# Shaping a nanobody against an LprI-domain protein

The target is a lysozyme inhibitor LprI N-terminal domain-containing protein from Paracoccus sp. SM22M-07.

Target sequence: MLPMLVKPALSQVQCPLPSMAECAIAFGTFSSQMSIDYCVSYLDHEYRNSIIEYVQCVDVDPSLSNAQKDRDTQYAISVYNQSIELFACRLRGDPIC

Starting nanobody: QVQLQESGGGLVQPGGSLRLSCAASGRTVSYYAAGWFRQAPGKGREFVASIILDDGSTDYTDSVKGRFTISRDNAKNTMYLQMNNLKPEDTATYYCARGLLRSLGNDADFYDHWGQGTQVTVSS

Folding the sequences together gives this model.
């Protein structure tokens, strides 16, 4: 009766997916070296850890099949990797990321 | 969920060569990076080499550049470390590791799964 939430094979019941990293997806150039250093640290530590915690949560969810776990895990990995790519794009100053 | 198994360690004379292998098995999720670390007695774990599994890009710690080569065979899900011109200071337990996520550096904290280690001893 409680169906898996649509989007897709994500485990929305117990393991909420973290949002994309705000410091990576913000518009405009970085305002200072300090804001760049913060975003590097955040992406490599706090944000990275939140994605790993989500993946670990998905891995132990008894309501998910192994295939569902793999898809949800791969989606979380792609969200993280896209945040890294957007950070790099923003750092380069490209007009469109 | 990935299991990593190292092989190829042993005893070798200075100037000699060894090839370490790290076979990965387990779940189908694609890993971003693979790496080798080493730990000598009384020291912390030190980065040796890394490879980005998708595009083959590599990085090395300075003390092994020109002597060690990391490579991978994606069809066999195996990574290698070719170690040439070995020196006594290369003596250590070598660990392979896999990282799920992109990283902005080579810190061991960015690797999520580790092998058990294989001993390399370079006797002088």
């Amino acid at each position: 009766m409680l169906p898996m939430l649509v989007k897709p094979a994500l485990s929305q019941v117990q393991c909420p997916l973290p949002s994309m990293a705000e410091c990576a997806i913000a518009f405009g150039t970085f305002s200072s070296q300090m804001s760049i250093d913060y975003c590097v640290s955040y992406l490599d530590h706090e944000y990275r850890n939140s994605i790993i915690e989500y993946v670990q949560c998905v891995d132990v969810d008894p309501s998910l099949s192994n295939a569902q776990k793999d898809r949800d895990t791969q989606y979380a990995i792609s969200v993280y990797n896209q945040s890294i790519e957007l950070f790099a794009c923003r750092l380069r100053g490209d007009p469109i990321c | 969920q990935v299991q990593l198994q190292e092989s190829g360690g042993g005893l070798v004379q200075p100037g000699g060569s060894l090839r370490l292998s790290c076979a990965a098995s387990g779940r189908t999720v694609s890993y971003y990076a693979a790496g080798w670390f080493r730990q000598a007695p009384g020291k912390g774990r030190e980065f040796v080499a890394s490879i980005i599994l998708d595009d083959g890009s590599t990085d090395y710690t300075d003390s092994v550049k020109g002597r060690f080569t990391i490579s991978r065979d994606n069809a066999k899900n195996t990574m290698y470390l070719q170690m040439n011109n070995l020196k006594p200071e290369d003596t250590a337990t070598y660990y392979c590791a896999r990282g799920l996520l992109r990283s902005l550096g080579n810190d061991a904290d960015f690797y999520d799964h580790w092998g058990q280690g294989t001993q390399v001893t370079v006797s002088s």

The site is helical, with hydrophobic residues such as I52, I77, Y80 and F87 alongside charged D44, R48, D59 and D70. The starting binder meets it mainly through two loops, CDR1 and CDR3. Numbering is sequential along each chain and follows no antibody scheme: positions 40–87 below are the target's, and all others the binder's.

Nothing here has been tested at the bench, and every structure and effect on binding is a model's prediction. Each mutant is made from, and compared with, the best design so far, called the incumbent.

## S30N + R102W

With S30N + R102W, the modelled interaction gets weaker. In CDR1, S30 only grazes target Q74, while CDR3's R102 lies against N81 and I84 and forms a salt bridge with E85. Tryptophan cannot keep that charge pairing, but the mutant has no reliable pose to reveal the cause. The starting design stays.

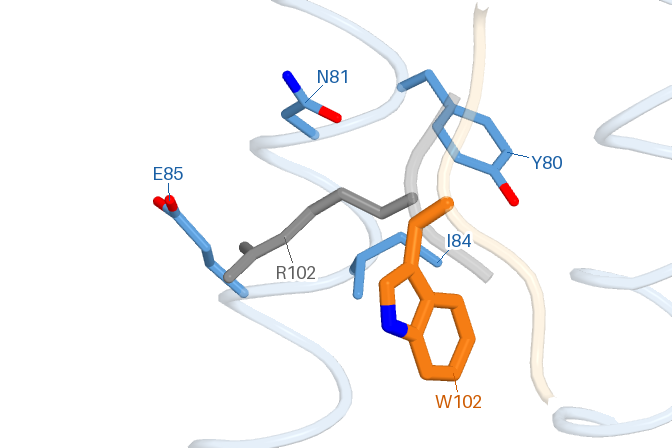
R102W near target Y80, N81, I84 and E85, with the old side chain gray, the new one orange and target residues blue. Throughout, dashed lines are the polar contacts of just the one model drawn; some don't hold up in repeat predictions, and the text doesn't count them.

## V29T + R102W + L104F

V29T + R102W + L104F improves the modelled interface. In CDR3, F104 retains leucine's contacts with target V40, D44 and F87, trades I84 for L43, and adds a backbone hydrogen bond to D44. The broad ring plausibly suits this largely hydrophobic patch. W102 gives up the E85 salt bridge, still touches I84, and shifts a backbone hydrogen bond from N81 to Y80. In CDR1, T29 hydrogen-bonds to D70 as T28 stops doing so. The credit cannot be divided, and all three enter the incumbent.

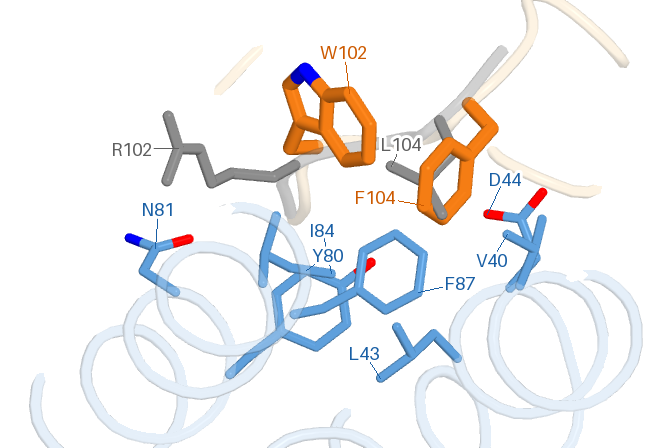
L104F and R102W among target V40, L43, D44, Y80, I84 and F87.

## L100D + S103K

The modelled interaction of L100D + S103K is far weaker. In the incumbent's CDR3, L100 nestles against target I52, V55 and I77, and S103 skims D44 and R48. No dependable pose emerges, but a carboxylate among hydrocarbon side chains is a likely liability, and lysine could bring positive charge near R48.

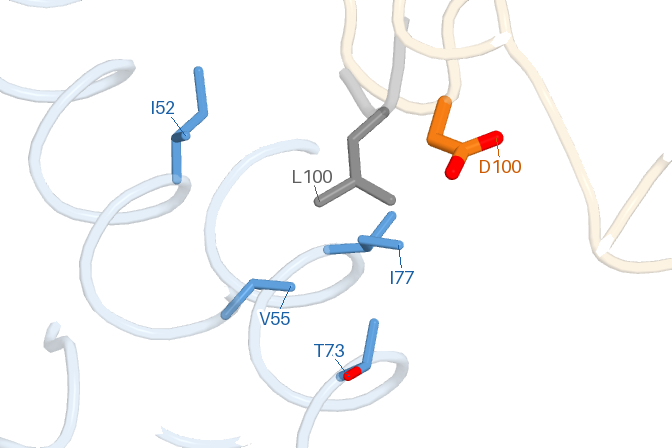
L100D beside target I52, V55, T73 and I77.

## F104K + D112F

Under F104K + D112F, the modelled interface deteriorates sharply. Lysine replaces the ring covering target V40, L43 and F87 with a flexible, charged chain, probably a poor exchange. D112, late in CDR3, had only slight contact with R48 and I52. The mutant cannot be placed with confidence, and either substitution may contribute.

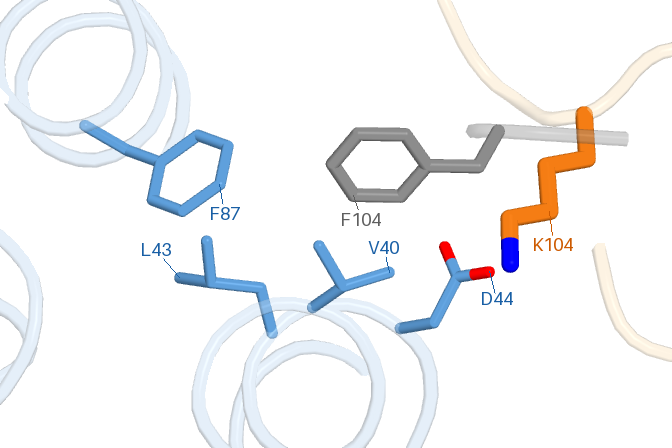
F104K, laid onto the incumbent's pose, with target V40, L43, D44 and F87.

## S30Y + F110Y

S30Y + F110Y leaves the modelled interaction essentially unchanged. Y30 reaches further than serine, resting against target D70 and Q74 and hydrogen-bonding to the latter. In CDR3, Y110 keeps phenylalanine's contacts with D44 and R48 and adds a hydrogen bond to D44, while F104 loses its own. The extra contacts bring no net gain, and the incumbent stands.

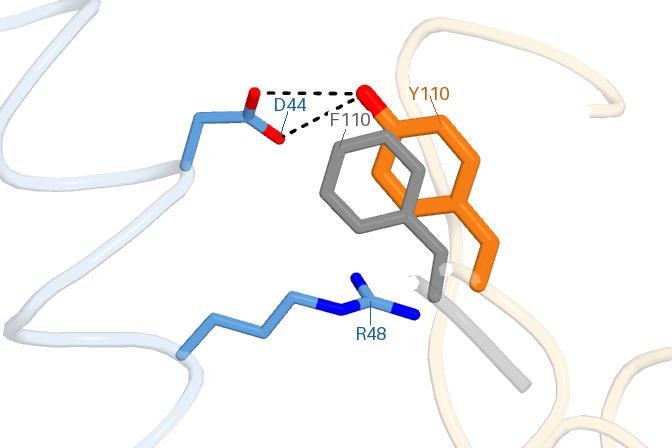
F110Y next to target D44 and R48.

## S103W + F104L

For S103W + F104L, the modelled interaction gets much weaker. No trustworthy pose is found. Restoring leucine removes the ring from the patch around target F87, while tryptophan adds great bulk where serine just brushed D44 and R48. Leucine was workable in the starting design, which casts some suspicion on W103.

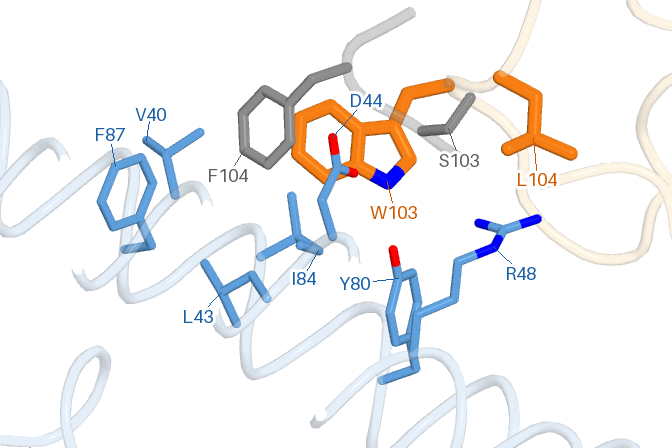
F104L and S103W, laid onto the incumbent's pose, near target V40, L43, D44, R48 and F87.

## F104V

F104V alone makes the modelled interface deteriorate severely. Valine keeps only a faint contact with target D44, losing V40, L43, F87 and the backbone hydrogen bond. Hydrophobicity is apparently not enough: the side chain must also reach the patch.

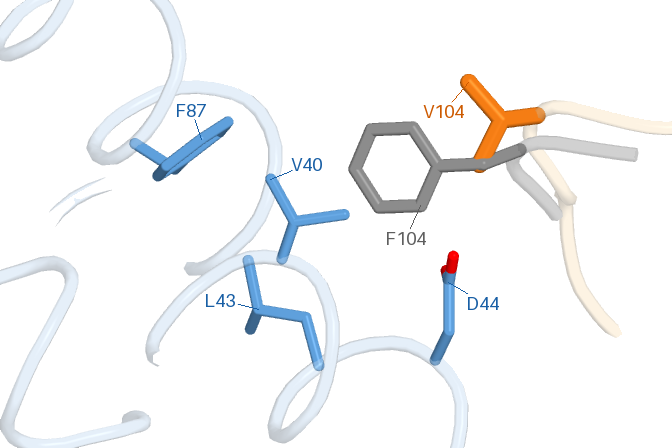
F104V facing target V40, L43, D44 and F87.

## S103L

With S103L, the modelled interaction becomes far weaker. Serine's marginal contacts with target D44 and R48 do not explain this, and the mutant's pose is uncertain. A small residue may be needed for fit or loop shape, which would also accord with the lysine and tryptophan mutants.

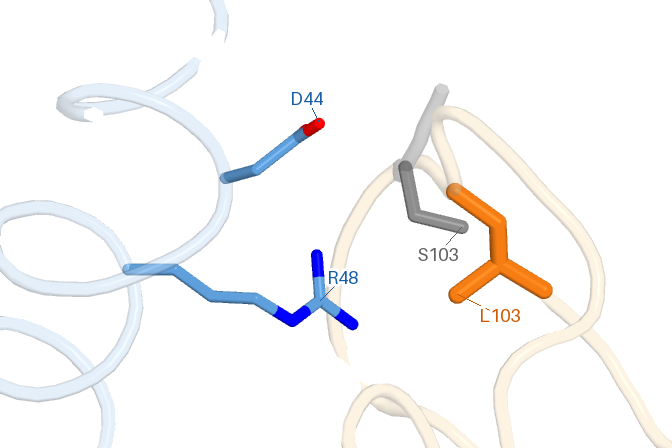
S103L close to target D44 and R48.

## F110L + D112R

F110L + D112R brings a steep deterioration in the modelled interface. Leucine removes the ring lying against target D44 and R48, and arginine reverses a charge near R48. Repulsion is plausible, but with paired substitutions and no settled pose it remains conjecture.

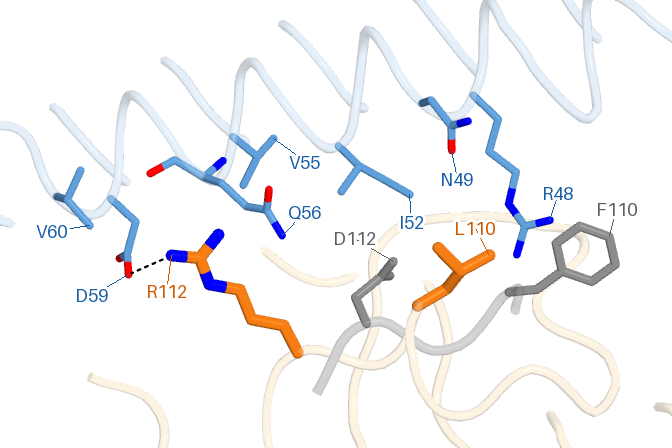
D112R and F110L with target residues including R48, N49, I52, V55 and D59.

## R27V + L100I + S103W

After R27V + L100I + S103W, the modelled interaction is much weaker. Valine cannot reproduce the salt bridges from CDR1's R27 to target D59 and D70, or its hydrogen bond to T73. Isoleucine changes the shape presented to I52, V55 and I77, and position 103 is again enlarged. No credible pose distinguishes these explanations.

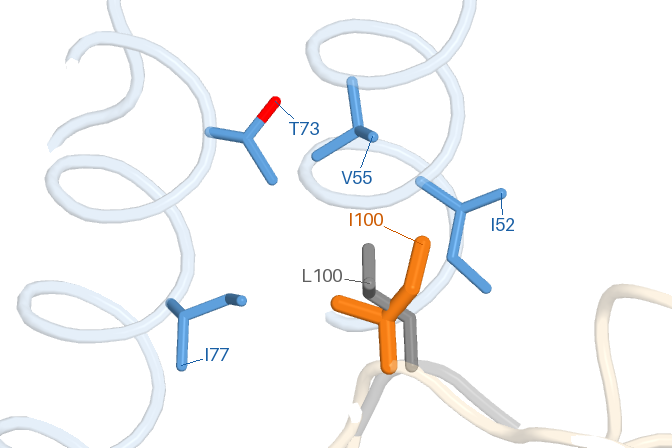
L100I amid target I52, V55, T73 and I77.

## S30N + F110N

S30N + F110N makes the modelled interaction stronger. N30 settles against target T73, which serine only skimmed. N110 loses the ring's contact with D44 but still meets R48 and keeps the backbone hydrogen bond to it, while F104 gains I84. Both substitutions are carried forward. N30 and W102, unfavorable as a pair in the starting design, now coexist, so their effect seems to depend on the surrounding sequence.

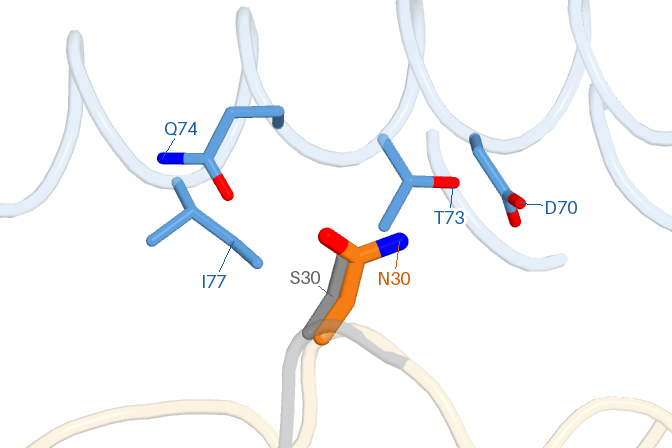
S30N alongside target D70, T73, Q74 and I77.

## W102P + F104L + N110F

With W102P + F104L + N110F, the modelled interface deteriorates greatly, and the pose becomes unreliable. Positions 104 and 110 merely revert to their starting residues, so proline is a natural suspect, though untested alone. It lacks an amide hydrogen and constrains a backbone that was hydrogen-bonded to target R48 and Y80.

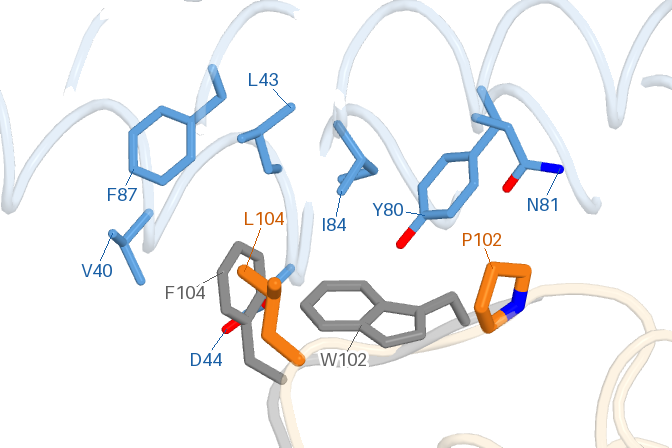
F104L and W102P near target V40, L43, D44, Y80, I84 and F87.

## L101G + S103N + F104S

L101G + S103N + F104S yields a far weaker modelled interaction. In CDR3, L101 sits among target R48, I51, I52, I77 and Y80, and F104 covers the neighboring patch. Glycine and serine strip away both hydrophobic side chains, probably explaining why no convincing pose remains. The effect of N103 cannot be separated.

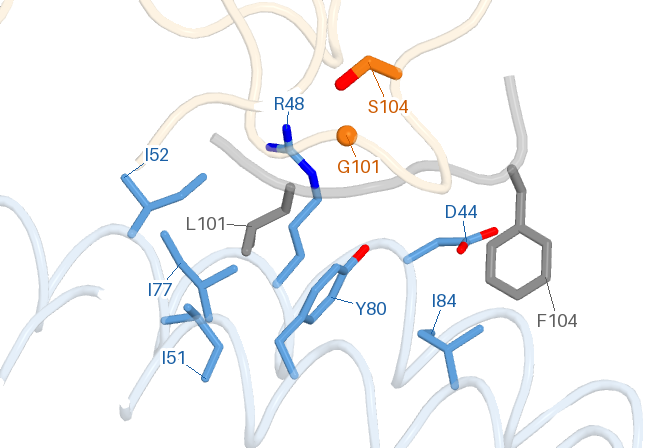
L101G and F104S with target D44, R48, I51, I52, I77, Y80 and I84.

## N30V + D109N + N110D

The combination N30V + D109N + N110D makes the modelled interface deteriorate badly. V30 keeps target T73 and adds Q74, and CDR3 position 109 stays in glancing contact with R48. D110 preserves the backbone hydrogen bond to R48 but puts a negative charge near D44, making repulsion the likeliest explanation.

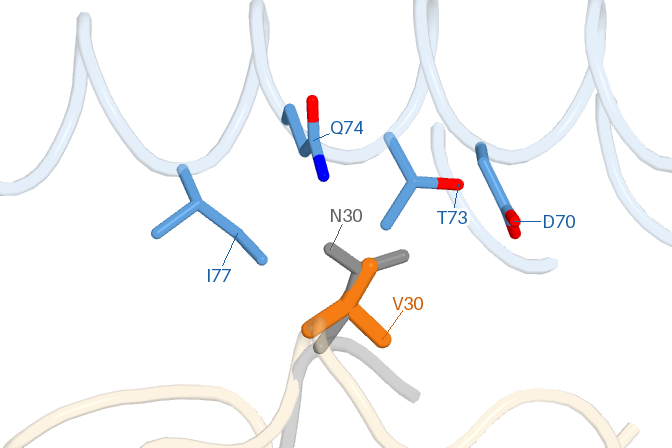
N30V beside target D70, T73, Q74 and I77.

## L101D

On its own, L101D makes the modelled interaction dramatically weaker. Aspartate holds none of leucine's contacts, and the binder shifts. L100 loses target I52 and W102 loses Y80 and I84, which new CDR1 contacts with D70 do not offset. Burying a charge in leucine's hydrophobic seat is presumably too costly.

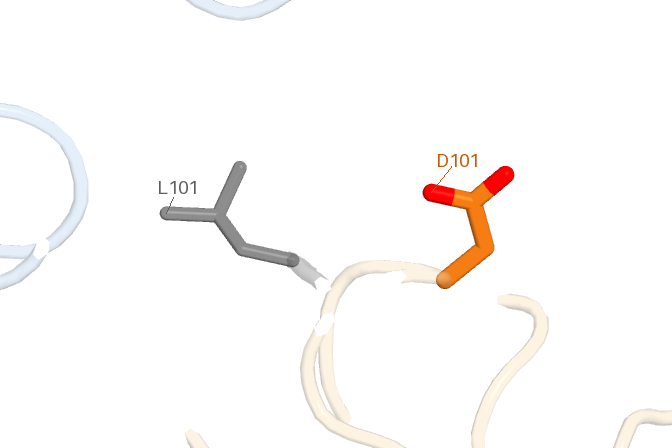
L101D, with the old binder laid onto the new pose and no target residue close enough to draw.

## G99R

G99R gives a stronger modelled interaction and joins the incumbent. Glycine, at the start of CDR3, made no lasting contact, and arginine only brushes target R48, a like charge. The benefit may be indirect: D112 gains a salt bridge with R48 and N110 a hydrogen bond to the D44 backbone, although W102 loses its backbone bond to R48.

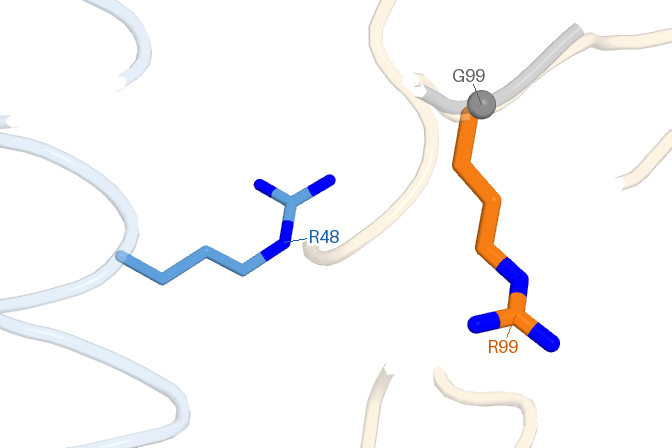
G99R near target R48.

## T29A + N110Y

With T29A + N110Y, the modelled interface improves, and both are retained. Alanine, like threonine by this stage, hardly meets target D70. Y110 lies against D44 and R48 and hydrogen-bonds to both, while N30 gains Q74 and framework Q1 bonds to D59. A hydroxyl-bearing ring plausibly suits this charged pair, but Y110 brought no net gain alongside S30Y, so it cannot take sole credit.

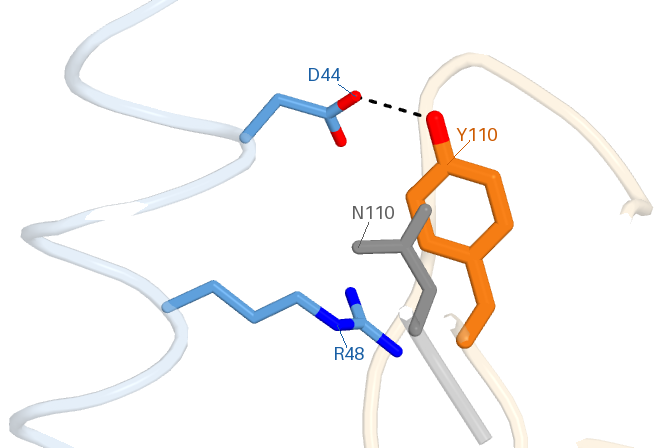
N110Y with target D44 and R48.

## The resulting design

The best design carries V29A + S30N + G99R + R102W + L104F + F110Y relative to the start. Its modelled interaction is far stronger, and its interface is predicted with confidence.

Final nanobody: QVQLQESGGGLVQPGGSLRLSCAASGRTANYYAAGWFRQAPGKGREFVASIILDDGSTDYTDSVKGRFTISRDNAKNTMYLQMNNLKPEDTATYYCARRLLWSFGNDADYYDHWGQGTQVTVSS

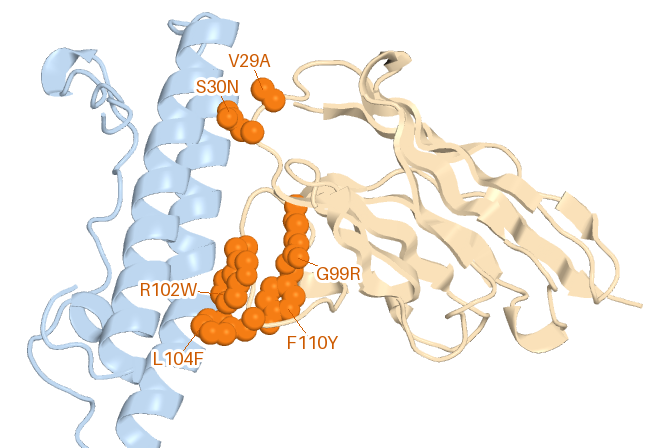
The whole final complex, with the target pale blue, the binder pale orange and side chains that differ from the start as orange spheres.

## What this target wants

The predictions favor hydrophobic anchors in CDR3: leucine at 101 among target I51, I52, I77 and Y80, and phenylalanine at 104 over V40, L43 and F87. Single substitutions support both positions. L100, against I52, V55 and I77, and W102, against I84, extend this surface, though neither is tested alone.

Around the anchors, the models favor backbone hydrogen bonds to target R48, a small serine at 103, and a neutral hydrogen-bonding side chain, such as tyrosine, at 110. Arginine is preferred to glycine at 99, despite nearby R48. In CDR1, the favored design pairs R27 with target D59 and D70 and sets N30 against T73 and Q74.

The predictions argue against charging or shrinking the anchors and against enlarging position 103. Less certainly, they disfavor proline at 102, an acid at 110 beside target D44, and replacing D112 near R48.